# An antibody Fv against a Shewanella DUF1289 protein

The target was a DUF1289 domain-containing protein from Shewanella: MRSLLNEIRRCIPLNLPEASLCGGKCLGCSKKMLEMLDTEVCFWESRLDDEVPGLADLKSLQRLAERTHKILKRNQLV

The starting Fv, numbered sequentially along each chain, was: VH: QVQLVQSGAEVKKPGASVKVSCRASGYTFTDYYISWVRQAPGQGLEWMGWISTEKGFTDYSQKLQGRVTMTTDTSTNTVYMELRTLQSDDTAVYYCARETDLEPTPSGYEDDIVWGQGTTVTVSS VL: DVVMTQSPLSLPVTLGQPASISCRSSQSLVNRDGDTYLNWFQQGPGQSPRRLIYKVSNRASGVPDRFSGSGSGTDFTLKISRVEAEDVGVYYCMQESRLPPTFGGGTKVEIK

The predicted pose of the binder on its target:
Amino acid sequence: MRSLLNEIRRCIPLNLPEASLCGGKCLGCSKKMLEMLDTEVCFWESRLDDEVPGLADLKSLQRLAERTHKILKRNQLV
Amino acid sequence: QVQLVQSGAEVKKPGASVKVSCRASGYTFTDYYISWVRQAPGQGLEWMGWISTEKGFTDYSQKLQGRVTMTTDTSTNTVYMELRTLQSDDTAVYYCARETDLEPTPSGYEDDIVWGQGTTVTVSS
Amino acid sequence: DVVMTQSPLSLPVTLGQPASISCRSSQSLVNRDGDTYLNWFQQGPGQSPRRLIYKVSNRASGVPDRFSGSGSGTDFTLKISRVEAEDVGVYYCMQESRLPPTFGGGTKVEIK
Repeated sequence: MRSLLNEIRRCIPLNLPEASLCGGKCLGCSKKMLEMLDTEVCFWESRLDDEVPGLADLKSLQRLAERTHKILKRNQLV
Repeated sequence: QVQLVQSGAEVKKPGASVKVSCRASGYTFTDYYISWVRQAPGQGLEWMGWISTEKGFTDYSQKLQGRVTMTTDTSTNTVYMELRTLQSDDTAVYYCARETDLEPTPSGYEDDIVWGQGTTVTVSS
Repeated sequence: DVVMTQSPLSLPVTLGQPASISCRSSQSLVNRDGDTYLNWFQQGPGQSPRRLIYKVSNRASGVPDRFSGSGSGTDFTLKISRVEAEDVGVYYCMQESRLPPTFGGGTKVEIK
């Protein structure tokens, strides 16, 4: 889990300014996906010292990261 | 027919690297995750890590972190596993496996794990 | 890491007779979602592993109904109601409720 979280932060710009995301319906989808992914990343970063995730949690996070990356790539943000 | 075909056996010296390929066919490659599991002679199975198959997000076992790299090539439906700085206790059969999707299909959890045939890696001086 | 302990390590059986394999985890395998991610695998001689059971008691596709799984929490059992010649090999339990996924040490089933 921790290596996945680090890779997500390396590959996906979770902190993109809202101004970079404002410009059309396609950019709105990128904002929602980034917000969803940022929420899950922050959740696990705050809890990994106290809670051991399962494979189901890992698969869910990897799927969200893949979908987010695909949308960002389509919108030329990555 | 769903199939995973791995590259052939390898003999390596300590300190070398090995890169094992796993070519998928018979299904939509980017819909499934690939895991790697190894089995030392006469021992049980050990999970090495996972890779998603489009962007290629990875999670590695902590034991192997820093020595293992997994990558994908969607143009050839192939996953690669590279293990560096080989030691004699890295001698094992290495398996790739297509993991099940956690999202329910109309048939539920009936999708099963599909294994490659295994690749024997021998590390000897 | 969750330690998975199987017993027995070796199980000689007579064809047509039942077999039972025990698996115990060092921690509860009940996940946050209420599910228990305990699997059983079979590995024949010189073959890749094959999943038999997932989530404690669900048979994987194509697995004969003579295989059944049961248990909860930390204590799990695989049963074969009538052993056939093709059932020889090593059986592993595996958990994926707590990363990293970990396997039991294996139980070798062989015909007497």

All structures and effects described here came from a prediction model and may not reflect real binding.

## CDR-H2 and the light-chain loops

In the first design, heavy Lys55 to Gly was predicted to be a neutral change. The lysine had rested against target Cys11 and His69 and made a backbone hydrogen bond to target Glu66, which glycine merely grazed. A new salt bridge from heavy Glu103 to target Arg67 may have offset the loss. The starting design remained the reference.

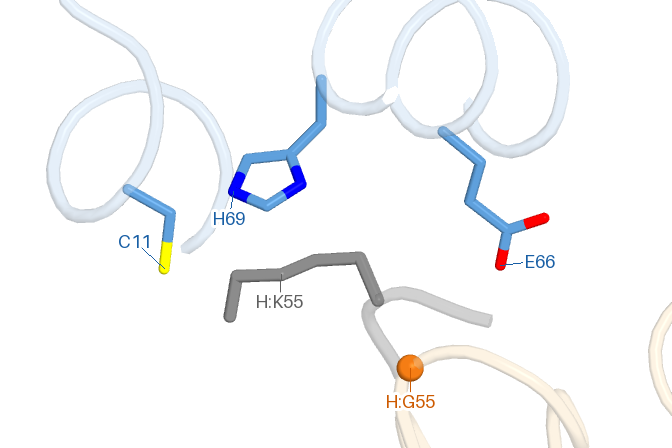
Heavy Lys55 to Gly near target Cys11, Glu66 and His69, with the old side chain gray, the new one orange and target residues blue. Dashes in these pictures mark polar contacts in a single prediction; a bond that most other predictions lack is treated as absent in the text.

Light Ser97 to Thr gave a predicted improvement and became the reference. Serine had only brushed target Val52, Pro53 and Gly54, whereas threonine made a backbone-to-backbone hydrogen bond with Gly54. Its branched side chain may have helped position CDR-L3.

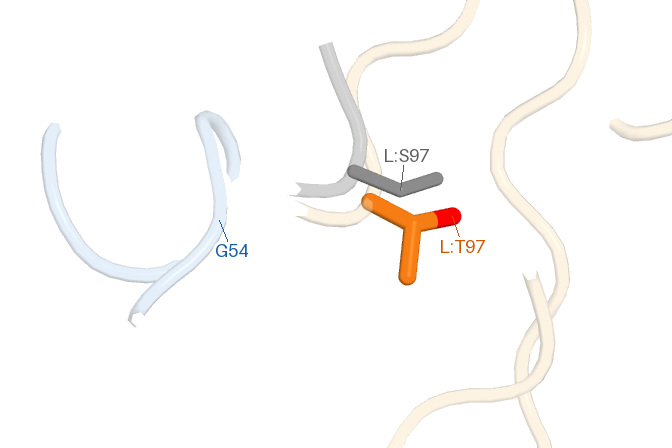
Light Ser97 to Thr beside target Gly54.

In this model, light Asp35 to Tyr appeared to leave the binder worse at binding, and it was dropped. The CDR-L1 aspartate had made no steady target contact, and the mutant could not be placed reliably, so contacts did not explain the result.

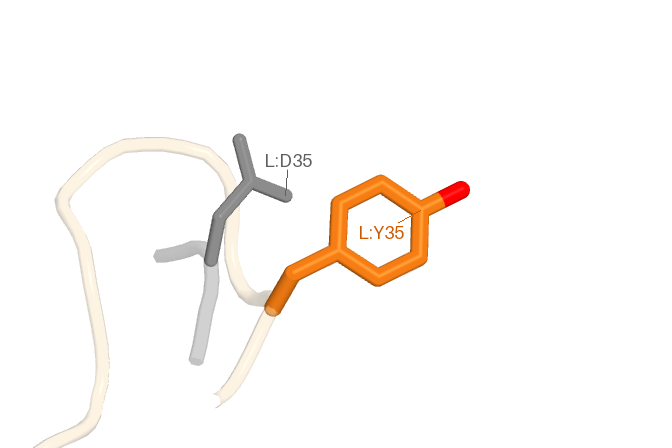
Light Asp35 to Tyr, with no target residue close enough to draw.

## Contacts around target Lys59 and Glu66

Heavy Tyr33 to Gln, light Arg32 to Tyr and light Leu99 to Gly were examined together. Predicted binding was greatly diminished, and no trustworthy complex emerged. In the reference, heavy Tyr33 lay against target Lys59, Gln62 and Arg63, light Arg32 paired with target Glu51, and light Leu99 covered target Pro53, Gly54, Leu55 and Leu58. Losing either the charge or the packing could have mattered, and none of the mutations was kept.

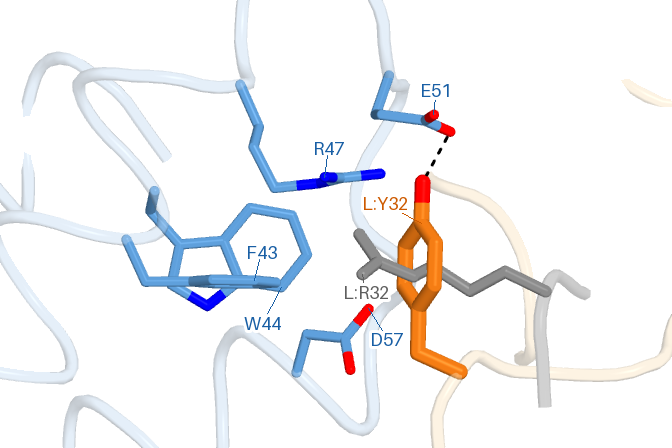
Light Arg32 to Tyr among target Phe43, Trp44, Arg47, Glu51 and Asp57.

With heavy Glu54 to Asp, Lys55 to Asn and Glu99 to Asp, modelled binding came out far weaker than for the reference, which stayed. The complex was too uncertain to read. Heavy Glu54 had hardly touched the target, and heavy Lys55 had been dispensable in the first design. Heavy Glu99 had formed a salt bridge with target Lys59, which a shorter acid might not reach, but that mutation was not isolated.

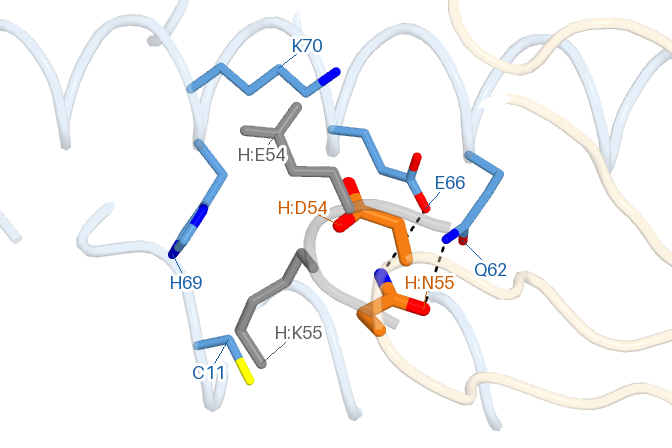
Heavy Lys55 to Asn and Glu54 to Asp near target Cys11, Gln62, Glu66, His69 and Lys70.

Following heavy Trp50 to Leu, Glu54 to Asp and Lys55 to Gly, the target was expected to be bound better, and this design became the reference. Heavy Leu50 gave up tryptophan's contact with target Leu55, kept those with Leu58 and Lys59, and made a backbone hydrogen bond to target Gln62. Heavy Asp54 gained a salt bridge to target Lys70 and a backbone hydrogen bond to target Glu66, despite their like charges. Heavy Gly55 again lost the lysine's contacts. CDR-H2 may have settled closer, though no single mutation could be credited.

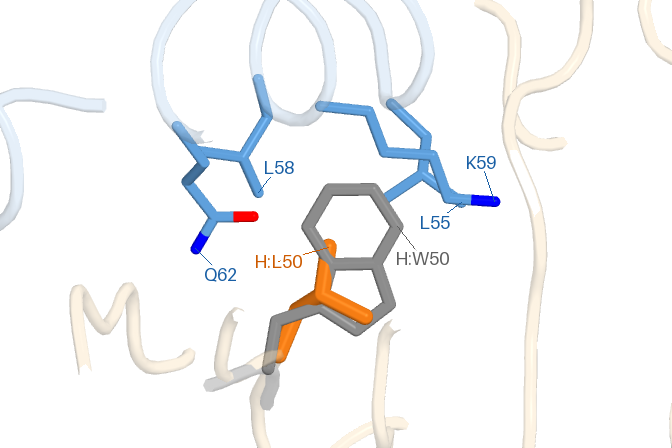
Heavy Trp50 to Leu against target Leu55, Leu58, Lys59 and Gln62.

Heavy Tyr32 to His, Asp101 to Glu and Ser107 to Asp were together predicted to be about neutral and were not kept. Heavy position 32 still only skimmed target Arg63, and heavy position 107 still had no steady contact. Either acid at heavy position 101 formed a salt bridge with Arg63, suggesting that charge mattered more than length there.

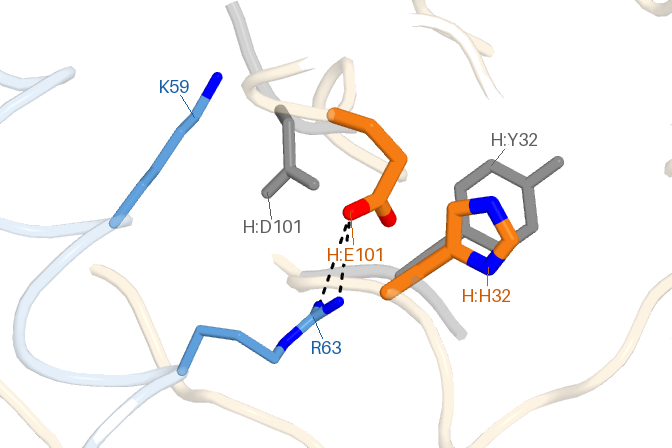
Heavy Asp101 to Glu and Tyr32 to His near target Lys59 and Arg63.

## CDR-L3 and the edges of the site

Heavy Thr30 to Val, light Thr97 to Ala and light Pro101 to His gave a predicted regression from the reference. Heavy Val30 lost a faint contact with target Arg63, while light His101 met target Leu55 as proline had. Light Ala97 made the backbone bond to target Gly54, which threonine lacked in this reference, so that bond did not require threonine. The binder shifted and heavy Tyr33 lost its hold on target Lys59, perhaps explaining the decline. The design was set aside.

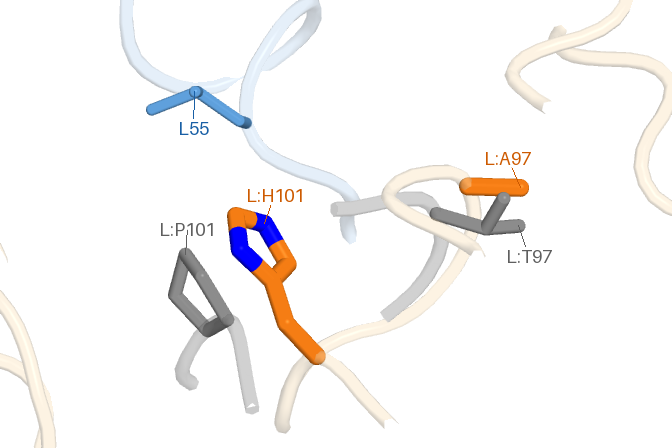
Light Thr97 to Ala and Pro101 to His near target Leu55.

In the model, heavy Asp54 to Ile appeared to weaken binding and was not adopted. Isoleucine still touched target Glu66 and removed the clash of like charges, but lost the backbone bond to it and the salt bridge to target Lys70. Neighboring backbone bonds also disappeared, suggesting that a branched hydrophobic residue suited this polar spot poorly.

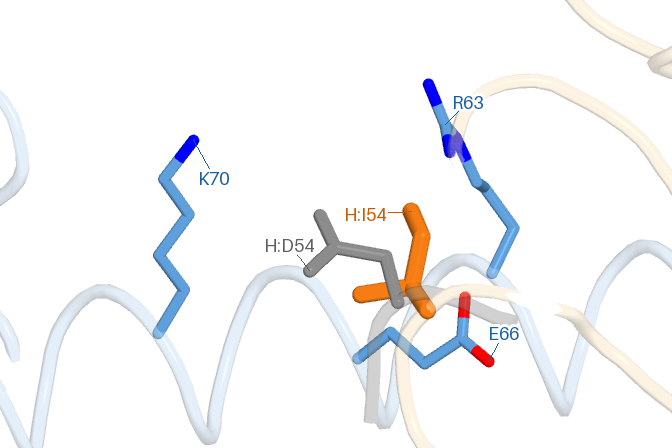
Heavy Asp54 to Ile near target Arg63, Glu66 and Lys70.

When light Tyr37 to Phe was examined, predicted binding was essentially unaffected, and the reference stood. Both rings rested on target Ala56, so the hydroxyl seemed to add little.

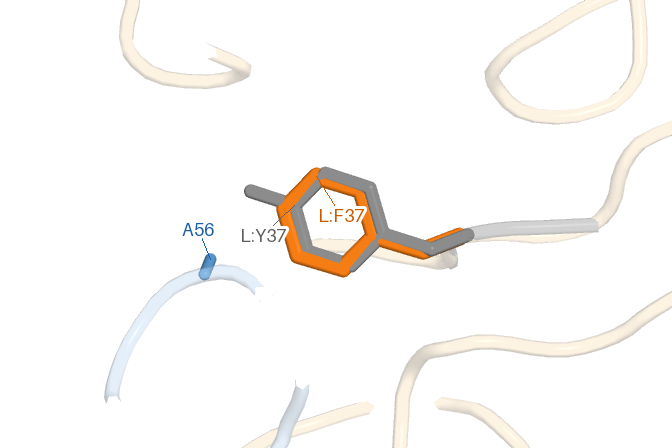
Light Tyr37 to Phe beside target Ala56.

With heavy Asp31 to Gln, heavy Leu102 to Met and light Leu99 to Asn, computed binding came out weaker, and the reference was retained. Heavy Gln31 lost a backbone bond to target Arg63, while heavy Met102 kept target Ala56 and also reached Lys59. Light Asn99 preserved the backbone bond to target Pro53 and added a hydrogen bond to the backbone of Leu55, but no longer packed against Pro53, Leu55 or Leu58. A polar amide was plausibly a poor cover for that hydrophobic patch, though the other mutations may have contributed.

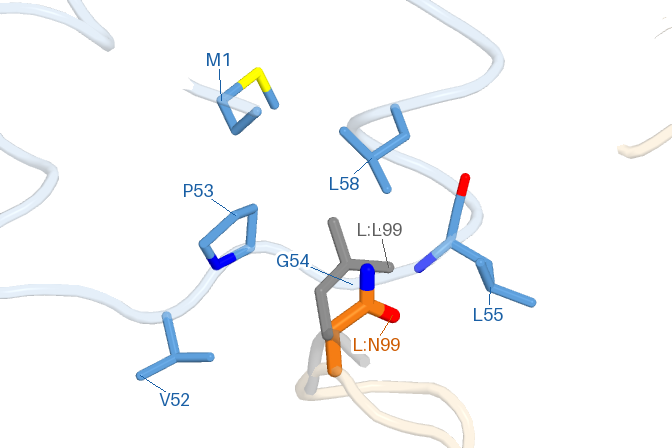
Light Leu99 to Asn near target Pro53, Gly54, Leu55 and Leu58.

## The heavy-chain loops along the target helix

Following heavy Tyr33 to Gly, heavy Asp101 to Glu and light Tyr37 to Leu, the target was expected to be bound better, and all three entered the reference. Heavy Gly33 and light Leu37 lost the tyrosines' target contacts, while heavy Glu101 kept the salt bridge to target Arg63. Heavy Thr100 gained a hydrogen bond to target Lys59, and heavy Leu102 reached target Lys59 and Ser60. Removing bulk may have made room for CDR-H3, but similar gains had appeared in an earlier neutral design, so the explanation was uncertain.

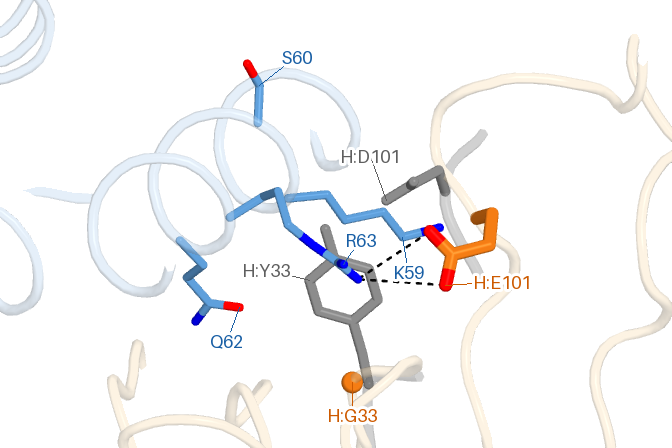
Heavy Tyr33 to Gly and Asp101 to Glu near target Lys59, Ser60, Gln62 and Arg63.

Heavy Asp31 to Leu, heavy Ser52 to Asp and light Leu99 to Gln were predicted to make a far worse binder and were discarded. No dependable placement was found. Heavy Asp31 had made a backbone bond to target Arg63, and heavy Ser52 had hydrogen-bonded to target Glu66, which an aspartate might repel. Light Gln99 again put a polar group where leucine had covered hydrophobic residues. These possible causes could not be separated.

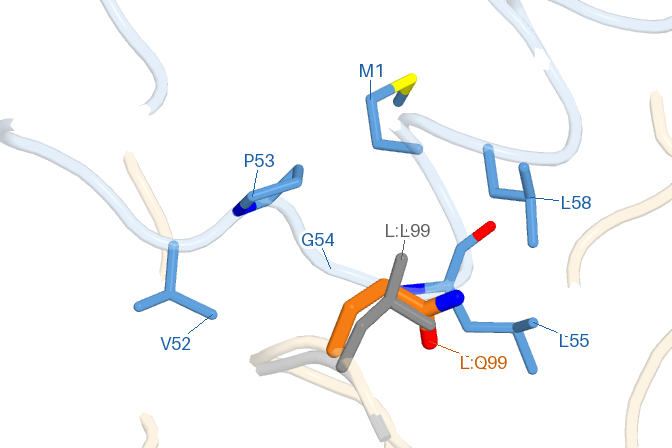
Light Leu99 to Gln, laid onto the earlier design's pose, near target Pro53, Gly54, Leu55 and Leu58.

Heavy Gly55 to Lys gave a predicted improvement and became the reference. Where glycine had grazed target Glu66, lysine restored the backbone bond and the packing on target Cys11 and His69. Heavy Gly56 also bonded to Glu66, and heavy Phe57 reached Cys11. Since the opposite mutation had been neutral at the start, the value of lysine apparently depended on the surrounding residues.

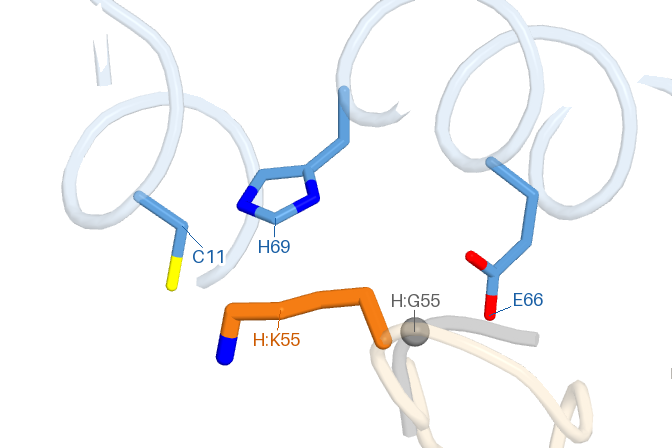
Heavy Gly55 to Lys beside target Cys11, Glu66 and His69.

In this model, heavy Leu50 to Trp appeared to leave the binder far worse at binding, and it was rejected. Tryptophan regained target Leu55 but lost the backbone bond to target Gln62. Heavy Ser52 also let go of target Glu66, and heavy Trp47 of target Leu58. The large ring, tolerated in the early designs, probably disturbed the fit that CDR-H2 had since adopted.

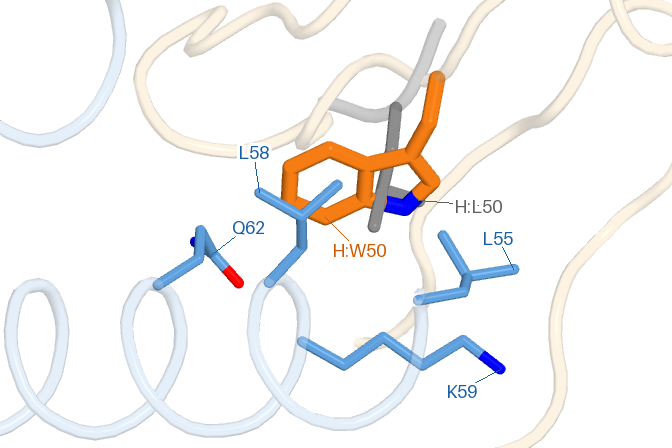
Heavy Leu50 to Trp against target Leu55, Leu58, Lys59 and Gln62.

## The whole interface

The best design was the one that restored heavy Lys55: VH: QVQLVQSGAEVKKPGASVKVSCRASGYTFTDYGISWVRQAPGQGLEWMGLISTDKGFTDYSQKLQGRVTMTTDTSTNTVYMELRTLQSDDTAVYYCARETELEPTPSGYEDDIVWGQGTTVTVSS VL: DVVMTQSPLSLPVTLGQPASISCRSSQSLVNRDGDTLLNWFQQGPGQSPRRLIYKVSNRASGVPDRFSGSGSGTDFTLKISRVEAEDVGVYYCMQETRLPPTFGGGTKVEIK

It was predicted to bind far better than the start, with a confidently modelled interface. It carried heavy Tyr33 to Gly, Trp50 to Leu, Glu54 to Asp and Asp101 to Glu, plus light Tyr37 to Leu and Ser97 to Thr.

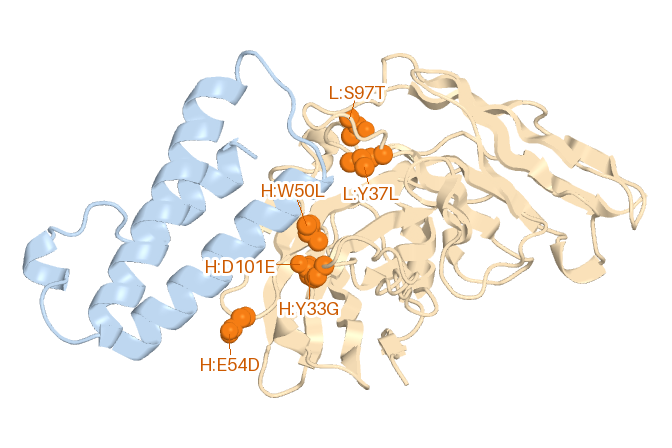
The final complex, with the target pale blue, the binder pale orange and side chains that differ from the start as orange spheres.

The predictions favored a CDR-H2 fitted closely around target Gln62 and Glu66, with leucine at heavy 50, a small hydrogen-bonding serine at 52, aspartate at 54 and lysine at 55. Heavy Phe57, never varied, covered a broad patch including target Leu4, Ile8, Ile12 and Ala65. Complementary charges came from heavy Glu99 at target Lys59 and light Arg32 at target Glu51 and Asp57. CDR-L3 held the backbone of target Pro53 to Leu55, with threonine favored over serine at light 97 and hydrophobic light Leu99 covering target Leu55 and Leu58.

The predictions argued against tryptophan at heavy 50 in the final setting, isoleucine at heavy 54 and tyrosine at light 35. More tentatively, since these were only tried in combination, they disfavored replacing light Leu99 with glycine or a polar residue, removing the charge of light Arg32, shortening heavy Glu99, or placing an acid at heavy 52.